The target is a GNAT family N-acetyltransferase from Bacillota.

Target sequence: MELFISEAEIEDASMIIDYLNQVGGESDNLTYGLNECYLNEFEEMEVIQDFIGQENSLLLCGFIDDELVSLLSIQGEQKERLKHIGHFAITVKKEYWNMGIASMMMEEALEMIKETSLKVLDLEVKEDNLSAINLYKKFNFQEIGRYPQMFNVNQKYYDALLMNLYID

Starting minibinder sequence: MRLVRSGRLLSFELGTITIRRGVVMNAPPDIRVYRAIDRETGRRYRIEVRADEDDEAAIEEFFRRL

Computed backbone of the complex, before any changes:
Amino acid sequence: MELFISEAEIEDASMIIDYLNQVGGESDNLTYGLNECYLNEFEEMEVIQDFIGQENSLLLCGFIDDELVSLLSIQGEQKERLKHIGHFAITVKKEYWNMGIASMMMEEALEMIKETSLKVLDLEVKEDNLSAINLYKKFNFQEIGRYPQMFNVNQKYYDALLMNLYID
Amino acid sequence: MRLVRSGRLLSFELGTITIRRGVVMNAPPDIRVYRAIDRETGRRYRIEVRADEDDEAAIEEFFRRL
């Protein structure tokens, strides 16, 4: 099994929409659910173009046998005083969990951003998503705070942990 | 074939075909891997380039031999 990691291209837009609509329904750990990516293909192409055009942003696709199985985003802030900050997110299709894919995607992303102006990556993670929290700690993300009641899943509220990675 | 800048990895165009370089986890260290999509047909290709080959020449040869 071969994981091919590449930056998203505008031609990937429809596939990324389908991916997001699927993974949103595979767990209750994301901020969105099944079929909650409302962008049309043209709108997604513009999102991808923004990632490509920003020196401090990155959108990585992970493929197995031409199937998109993982997506990693770092969305850099564009205002001059904030350009050192990137907002991090990673997902993997549920069929491919526990195969080290998230770790491999993160390894490549961190290597690729070494040449950027990024100094801080931040993220929010649902408090009971222990697998993701452990992954982030493995890559030296540190808990910096907590967002009370960020998630409402089936009428139950969950906090998010706020975590930062400092690059230097 | 024309070099198209795309993020940190090289990207090329050959007619209707977009060619992107990626990283293959666990690949042999002497192989560079490209994936390509024909924007017109949706066909996808995997191209291996050996360490002693020129990337553009190897990619052009791959499509010439199809």

All structures here come from modeling, and all effects on binding are computed from them rather than measured.

## Round 1: p.Val24Trp

The modeled complex suggests that p.Val24Trp loosens binding compared with the starting design, which is the first reference. Binder Val24 sits in a loop against target Glu2 and Phe4. With tryptophan there, the binder cannot be placed reliably, so there are no new contacts to read. The indole may be too large for the space. The edit is dropped.

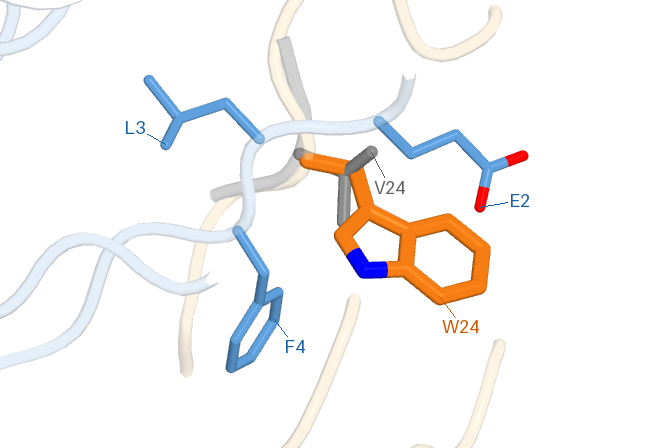
The p.Val24Trp edit near target Glu2, Leu3 and Phe4, with the old side chain gray, the new one orange and target residues blue. Each close-up shows one of several predicted models, with close polar atoms joined by dashes; the text counts only contacts that most of the models share.

## Round 2: p.Thr18Arg

The p.Thr18Arg edit makes predicted binding much stronger. On the binder's third strand, Thr18 only grazes target Glu11, whereas Arg18 forms salt bridges with target Glu9 and Glu11. A long, positive side chain appears well matched to this acidic patch. Elsewhere, binder Arg20 gains contact with target Phe4, and binder Met25 loses its backbone hydrogen bond to target Leu3. This variant becomes the reference.

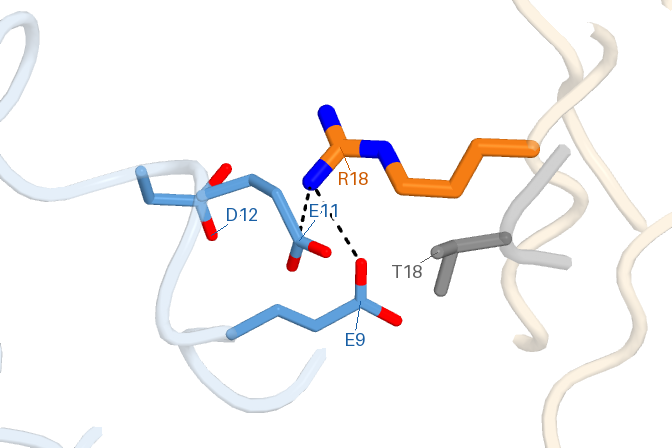
The p.Thr18Arg edit with target Glu9, Glu11 and Asp12.

## Round 3: p.Glu13Arg and p.Val23Ile

Placed in the reference, p.Glu13Arg and p.Val23Ile shift computed binding favorably. Glu13, on the binder's second strand, holds a negative charge near target Glu11; Arg13 replaces that repulsion with salt bridges to target Glu9 and Glu11. In the binder loop, Ile23 keeps valine's backbone hydrogen bond to target Ile5 and its contact with target Glu108. The charge reversal is a plausible explanation, though this round does not separate the edits. Both are carried forward.

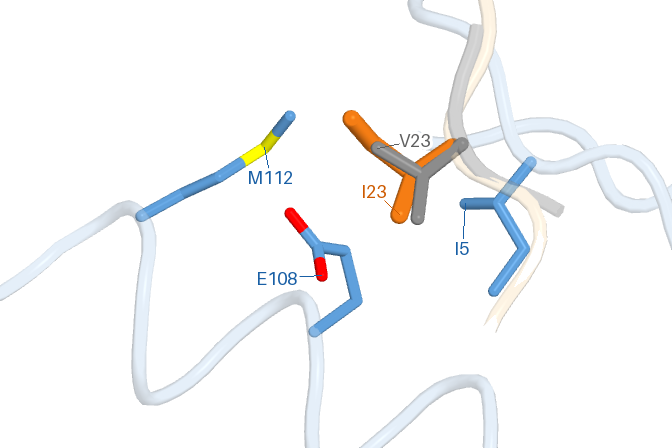
The p.Val23Ile edit with target Ile5, Glu108 and Met112.

## Round 4: p.Ser11Met and p.Arg13Met

With p.Ser11Met and p.Arg13Met installed, the design is expected to be a far inferior binder. On the binder's second strand, Ser11 hydrogen-bonds to target Glu9, and Arg13 pairs with target Glu9 and Glu11. Neither methionine finds a lasting contact, and the binder shifts on the target. Nonpolar side chains probably have little to offer these carboxylates. Neither edit is kept.

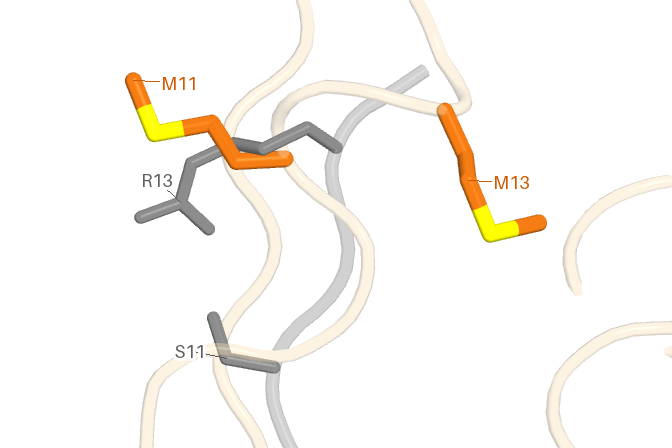
The p.Arg13Met and p.Ser11Met edits, with the old binder laid onto the new pose and no target residue near enough to draw.

## Round 5: p.Arg8Pro and p.Arg46Val

Predicted binding with p.Arg8Pro and p.Arg46Val worsens sharply. Binder loop residue Arg8 makes a salt bridge and a backbone hydrogen bond with target Glu7, bonds to the backbone of target Glu55 and Ser57, and lies against target Met112. Proline, lacking both the charge and a backbone NH, merely brushes target Ile52. On the binder's fifth strand, Val46 gives up arginine's salt bridge to target Glu2. Either loss could matter, and the reference stands.

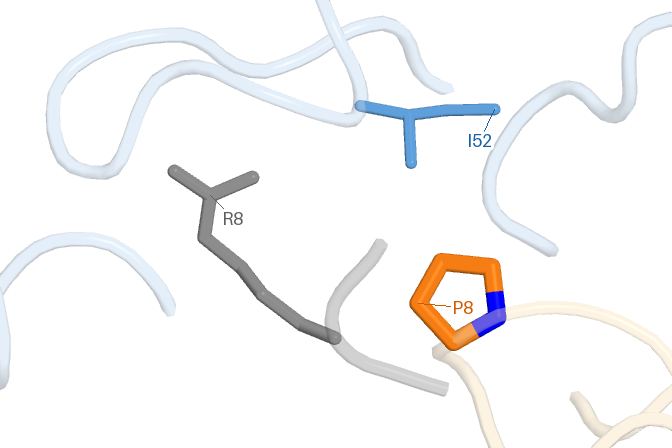
The p.Arg8Pro edit near target Ile52, with the old binder laid onto the new pose.

## Round 6: p.Arg13Phe and p.Arg35Leu

The model suggests that p.Arg13Phe with p.Arg35Leu greatly loosens binding relative to the reference. Binder Phe13 loses the salt bridges to target Glu9 and Glu11 and hardly reaches the latter. On the binder's fourth strand, Leu35 still rests on target Phe4 but cannot pair with target Glu2 and Asp66 as arginine does. Lost charge pairing at either or both sites is the likely cost. The edits are dropped.

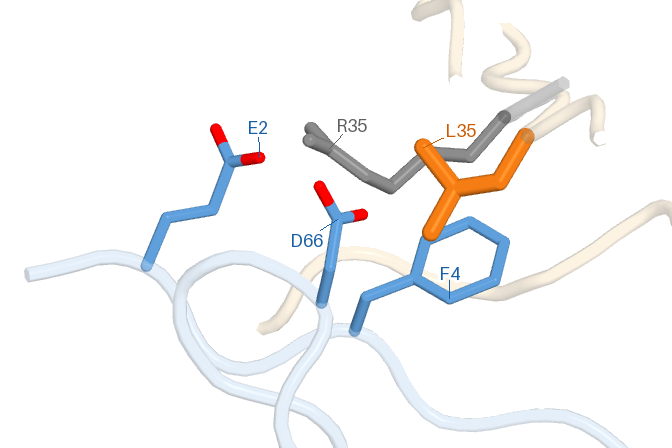
The p.Arg35Leu edit with target Glu2, Phe4 and Asp66.

## Round 7: p.Arg20Glu and p.Ile23Val

Together, p.Arg20Glu and p.Ile23Val make modeled binding much weaker. Arg20, on the binder's third strand, forms a salt bridge with target Asp12, hydrogen-bonds to target Ser6 and the Glu7 backbone, and lies against target Phe4, Glu9 and Phe63. Glu20 only rests against target Ser6 and Phe63. Binder Val23 bonds to the backbone of target Leu3 instead of Ile5, suggesting that the loop slips along the target. An acid among acids may be what unsettles the fit. Neither edit is kept.

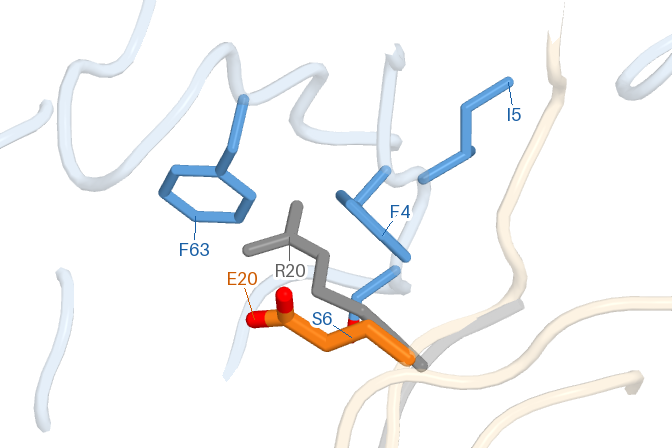
The p.Arg20Glu edit with target Phe4, Ile5, Ser6 and Phe63, the old binder laid onto the new pose.

## Round 8: p.Arg18Lys and p.Arg21His

In the reference, p.Arg18Lys and p.Arg21His cause a large unfavorable shift in predicted binding. Both lie on the binder's third strand. Arg18 pairs with target Glu9 and Asp12 in the current reference, and Lys18 pairs with Glu9 and Glu11. Binder His21 keeps the backbone hydrogen bond to target Ser6. These contacts do not explain so large a drop, although binder Ser11 and Arg13 also lose their bonds to target Glu9. The reference stands.

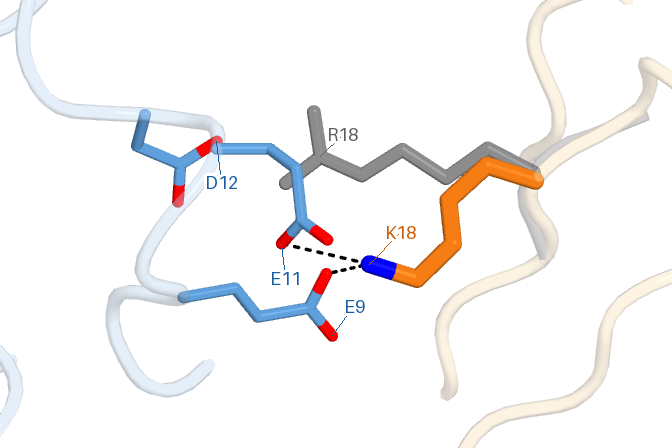
The p.Arg18Lys edit with target Glu9, Glu11 and Asp12.

## Round 9: p.Leu9Phe and p.Met25Pro

With p.Leu9Phe and p.Met25Pro installed, the design is predicted to be a superior binder. Both are in binder loops. Phe9 loses leucine's backbone hydrogen bond to target Glu7, but stays against target Met112 and adds target Ser6. Met25 contacts target Met104 and Glu107, whereas Pro25 nestles against target Leu3, Ile5 and Met104. Better nonpolar packing or a stiffer loop may account for the gain. The pair enters the reference together.

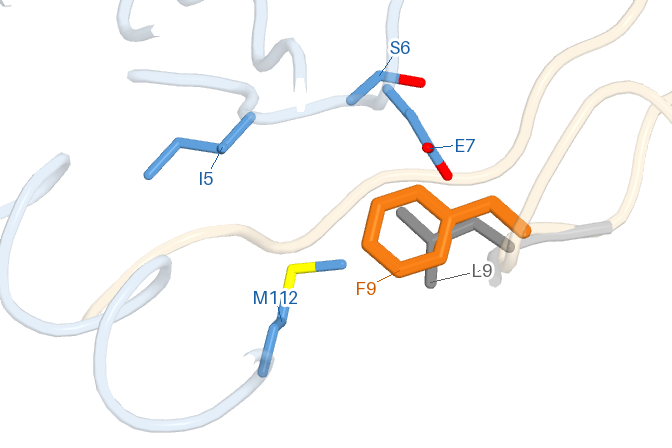
The p.Leu9Phe edit with target Ile5, Ser6, Glu7 and Met112.

## Round 10: p.Arg44Glu

Computed binding with p.Arg44Glu holds about level. Arg44, on the binder's fifth strand, forms a salt bridge with target Asp66. Glu44 still touches that residue but now presents a like charge. The contacts would suggest a penalty, so this bridge seems to contribute little. The reference keeps Arg44.

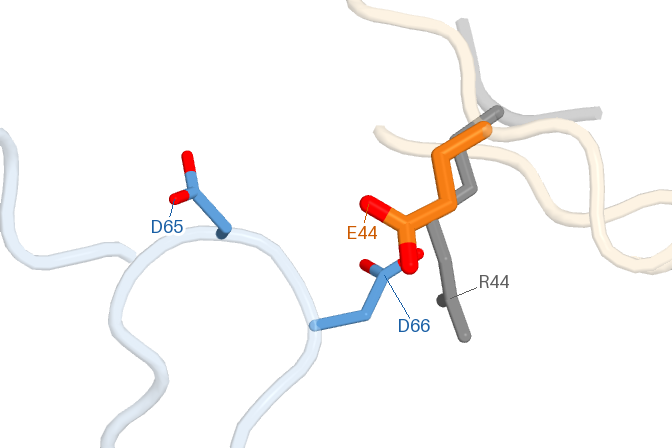
The p.Arg44Glu edit with target Asp65 and Asp66.

## Round 11: p.Arg8Gly

The modeled complex suggests that p.Arg8Gly loosens binding relative to the reference. Glycine preserves this binder loop's backbone hydrogen bond to target Glu7. It loses the salt bridge to that residue, the bonds to the backbone of target Glu55 and Ser57, and the contact with target Met112. Made alone, the edit indicates that the arginine side chain itself contributes. Arg8 stays.

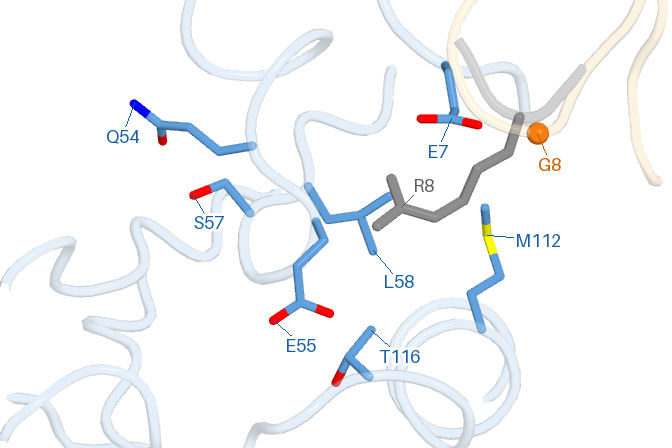
The p.Arg8Gly edit with target residues including Glu7, Glu55, Ser57 and Met112.

## Round 12: p.Gly22Asn

The p.Gly22Asn edit makes predicted binding far weaker. Binder loop residue Gly22 has only faint contact with target Phe4, Ile5 and Ser6, and the asparagine variant yields no trustworthy placement. There may be no room for a side chain so near the target strand, or the loop may need a backbone shape that favors glycine. The edit is dropped.

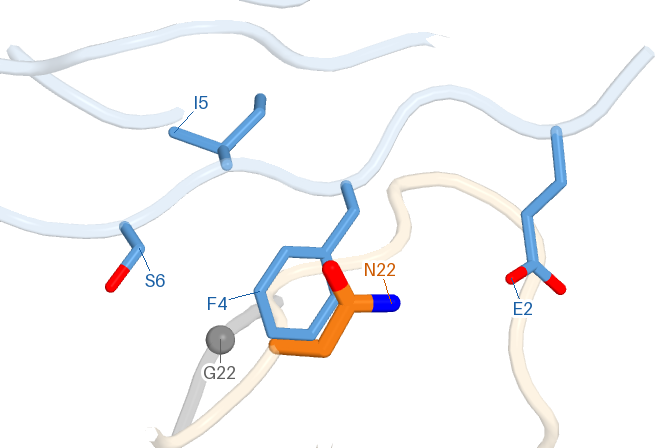
The p.Gly22Asn variant laid onto the earlier design's pose, with target Glu2, Phe4, Ile5 and Ser6.

## Round 13: p.Ser6Gly and p.Arg20Glu

Placed in the reference, p.Ser6Gly and p.Arg20Glu shift modeled binding very unfavorably. Binder loop residue Ser6 rests against target Glu9, a contact glycine loses. Binder Glu20 still touches target Phe4, but forfeits arginine's hydrogen bonds and its bridge to target Asp12, and brings negative charge near target Glu9. Binder Arg8 also lets go of target Glu7. Both Glu20 variants fare badly, which fits charge repulsion, though each carries another edit. The reference stands.

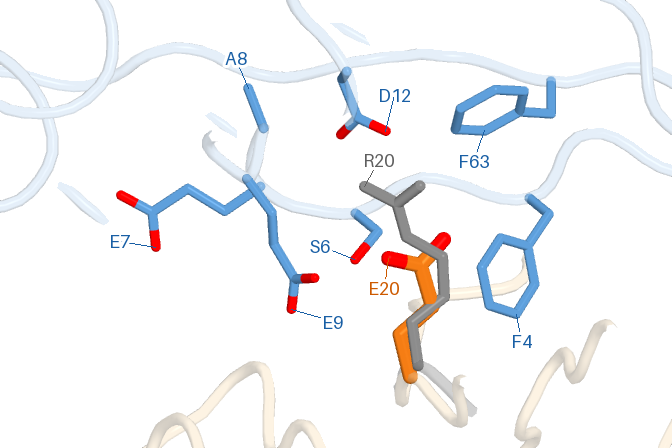
The p.Arg20Glu edit with target residues including Phe4, Ser6, Glu9, Asp12 and Phe63.

## Round 14: p.Gly22Val and p.Pro25Met

With p.Gly22Val and p.Pro25Met, the design is expected to be a much poorer binder. In the binder loop, Val22 now presses on target Phe4, while binder Arg20 and Val33 lose contact with that ring. Binder Met25 keeps target Met104 but loses proline's contacts with target Leu3 and Ile5. Valine may be wedging the surfaces apart, though the loss of proline could share the blame. Neither edit is kept.

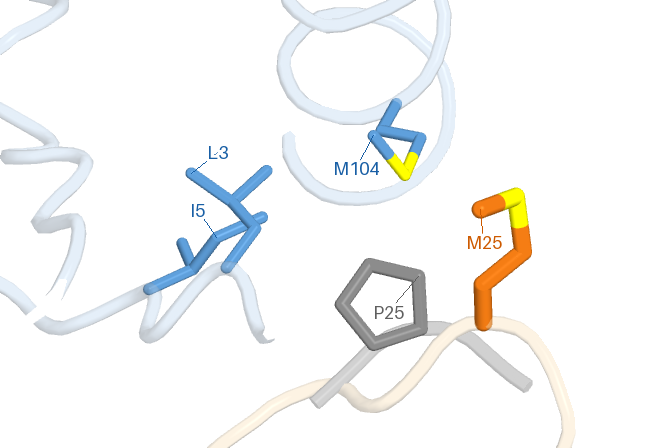
The p.Pro25Met edit with target Leu3, Ile5 and Met104.

## Round 15: p.Ile23Val

Predicted binding with p.Ile23Val stays about the same. Either residue in this binder loop makes the backbone hydrogen bond to target Ile5 and touches target Glu108, so the extra carbon appears unimportant. Although the background differs, this points toward p.Glu13Arg and p.Arg20Glu as the main causes in rounds 3 and 7, respectively. The reference keeps Ile23.

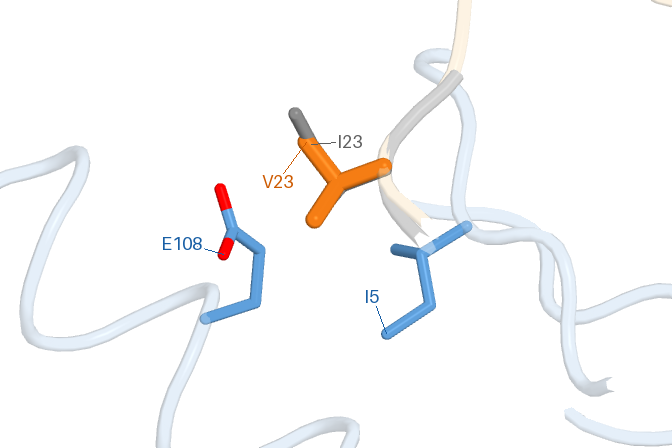
The p.Ile23Val edit with target Ile5 and Glu108.

## Round 16: p.Gly22Leu

The model suggests that p.Gly22Leu greatly loosens binding relative to the reference. Binder Gly22 skims target Phe4, Ile5 and Ser6, and with leucine no dependable arrangement of the complex emerges. Polar and nonpolar replacements both fare badly, so size or backbone geometry is a likelier constraint than polarity. Gly22 stays.

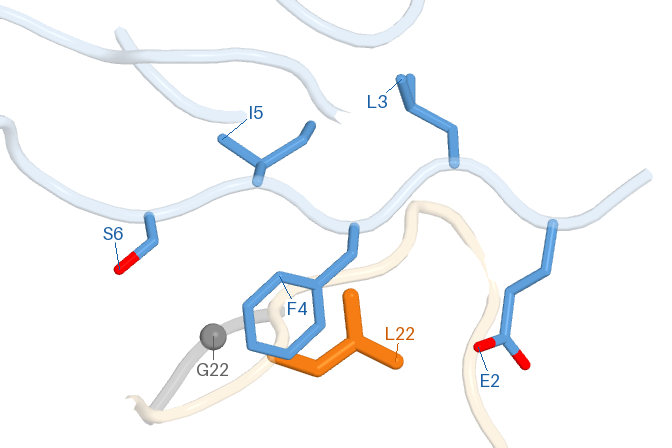
The p.Gly22Leu variant laid onto the earlier design's pose, with target Glu2 through Ser6.

## Round 17: p.Gly7Phe

The p.Gly7Phe edit makes computed binding weaker. Binder loop residue Gly7 lightly touches target Glu7 and Ile52. Phenylalanine only grazes Glu7, and neighboring binder Ser6 loses contact with target Glu9. The ring seems to disturb the loop without finding a surface to cover. The edit is dropped.

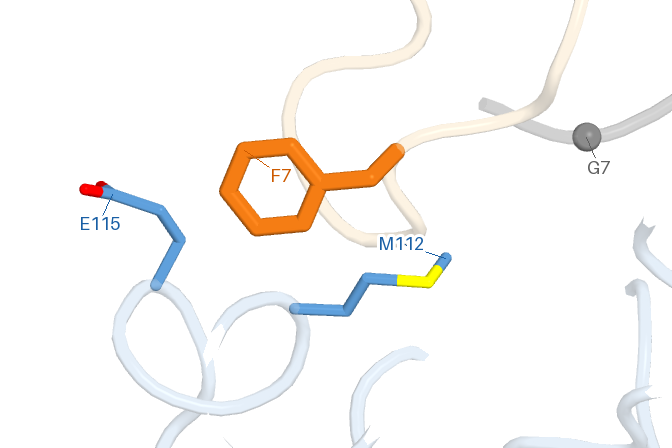
The p.Gly7Phe edit with target Met112 and Glu115, the old binder laid onto the new pose.

## Round 18: p.Gly7Trp and p.Ser11His

Added to the reference, p.Gly7Trp and p.Ser11His shift predicted binding unfavorably. Binder Trp7 makes only glancing contact with target Glu7, and binder Ser6 again parts from target Glu9. Binder His11 keeps serine's hydrogen bond to target Glu9 and also lies against it. The resemblance to round 17 suggests that bulk in the loop is the problem, but histidine is not tested alone. The reference stands.

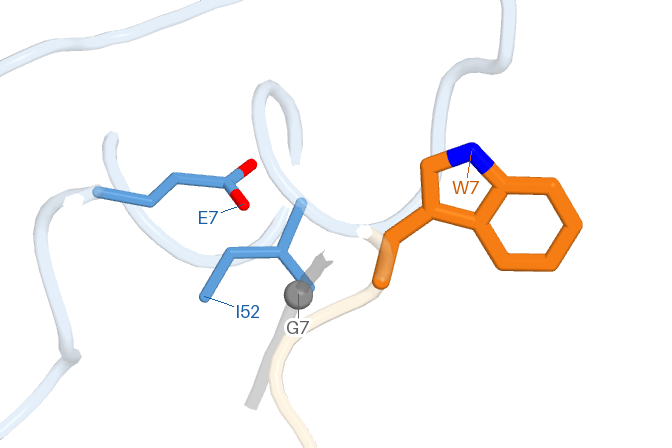
The p.Gly7Trp edit with target Glu7 and Ile52.

## Round 19: p.Arg18Leu and p.Tyr34Ala

Modeled binding with p.Arg18Leu and p.Tyr34Ala worsens greatly. Binder Leu18 loses arginine's salt bridges to target Glu9 and Asp12 and scarcely reaches Glu9, while binder Arg13 loses its own bridge to that glutamate. On the binder's fourth strand, Tyr34 and Ala34 both only skim target Phe4. Lost charge pairing is a likely cause, though removing tyrosine could also affect the binder's fold. Neither edit is kept.

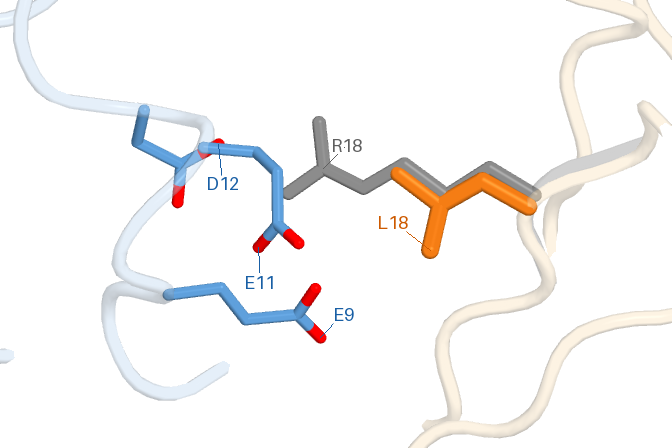
The p.Arg18Leu edit with target Glu9, Glu11 and Asp12.

## Final design

The best design is the reference from round 9, predicted to bind far better than the start. It carries p.Leu9Phe, p.Glu13Arg, p.Thr18Arg, p.Val23Ile and p.Met25Pro.

Final sequence: MRLVRSGRFLSFRLGTIRIRRGIVPNAPPDIRVYRAIDRETGRRYRIEVRADEDDEAAIEEFFRRL

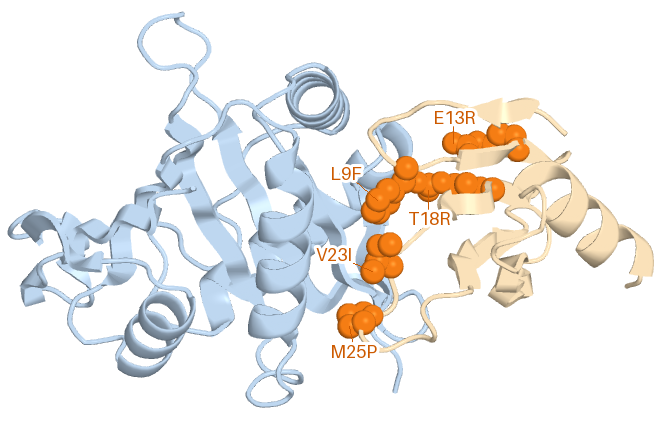
The whole final complex, with the target pale blue, the binder pale orange and side chains that differ from the start as orange spheres.

## What the predictions favor

The predictions favor positive charge facing the target's acidic patch of Glu9, Glu11 and Asp12. Arginines at binder positions 13, 18 and 20 supply it, with a hydrogen-bonding side chain at 11 alongside. Variants with acidic or nonpolar residues at those arginine sites rank lower, as does the one with Lys18, though these comparisons involve paired edits. Binder Arg8 provides another anchor, reaching target Glu7 and the backbone of Glu55 and Ser57. Binder Arg35 and Arg46, facing target Asp66 and Glu2, appear worth keeping but are never tested alone, while position 44 tolerates charge reversal.

Along the target stretch from Leu3 to Ser6, the models favor close backbone contact and compact nonpolar side chains. Binder positions 21 and 23 provide backbone hydrogen bonds, with isoleucine or valine serving about equally at 23, and binder Val24 and Val33 cover target Phe4. Binder Phe9, against target Met112, and binder Pro25, against target Leu3, Ile5 and Met104, are favored as a pair. The predictions disfavor every tested replacement of binder Gly22, large aromatic rings at position 7 and tryptophan at 24, so a small residue beside this target should not be taken as room to fill.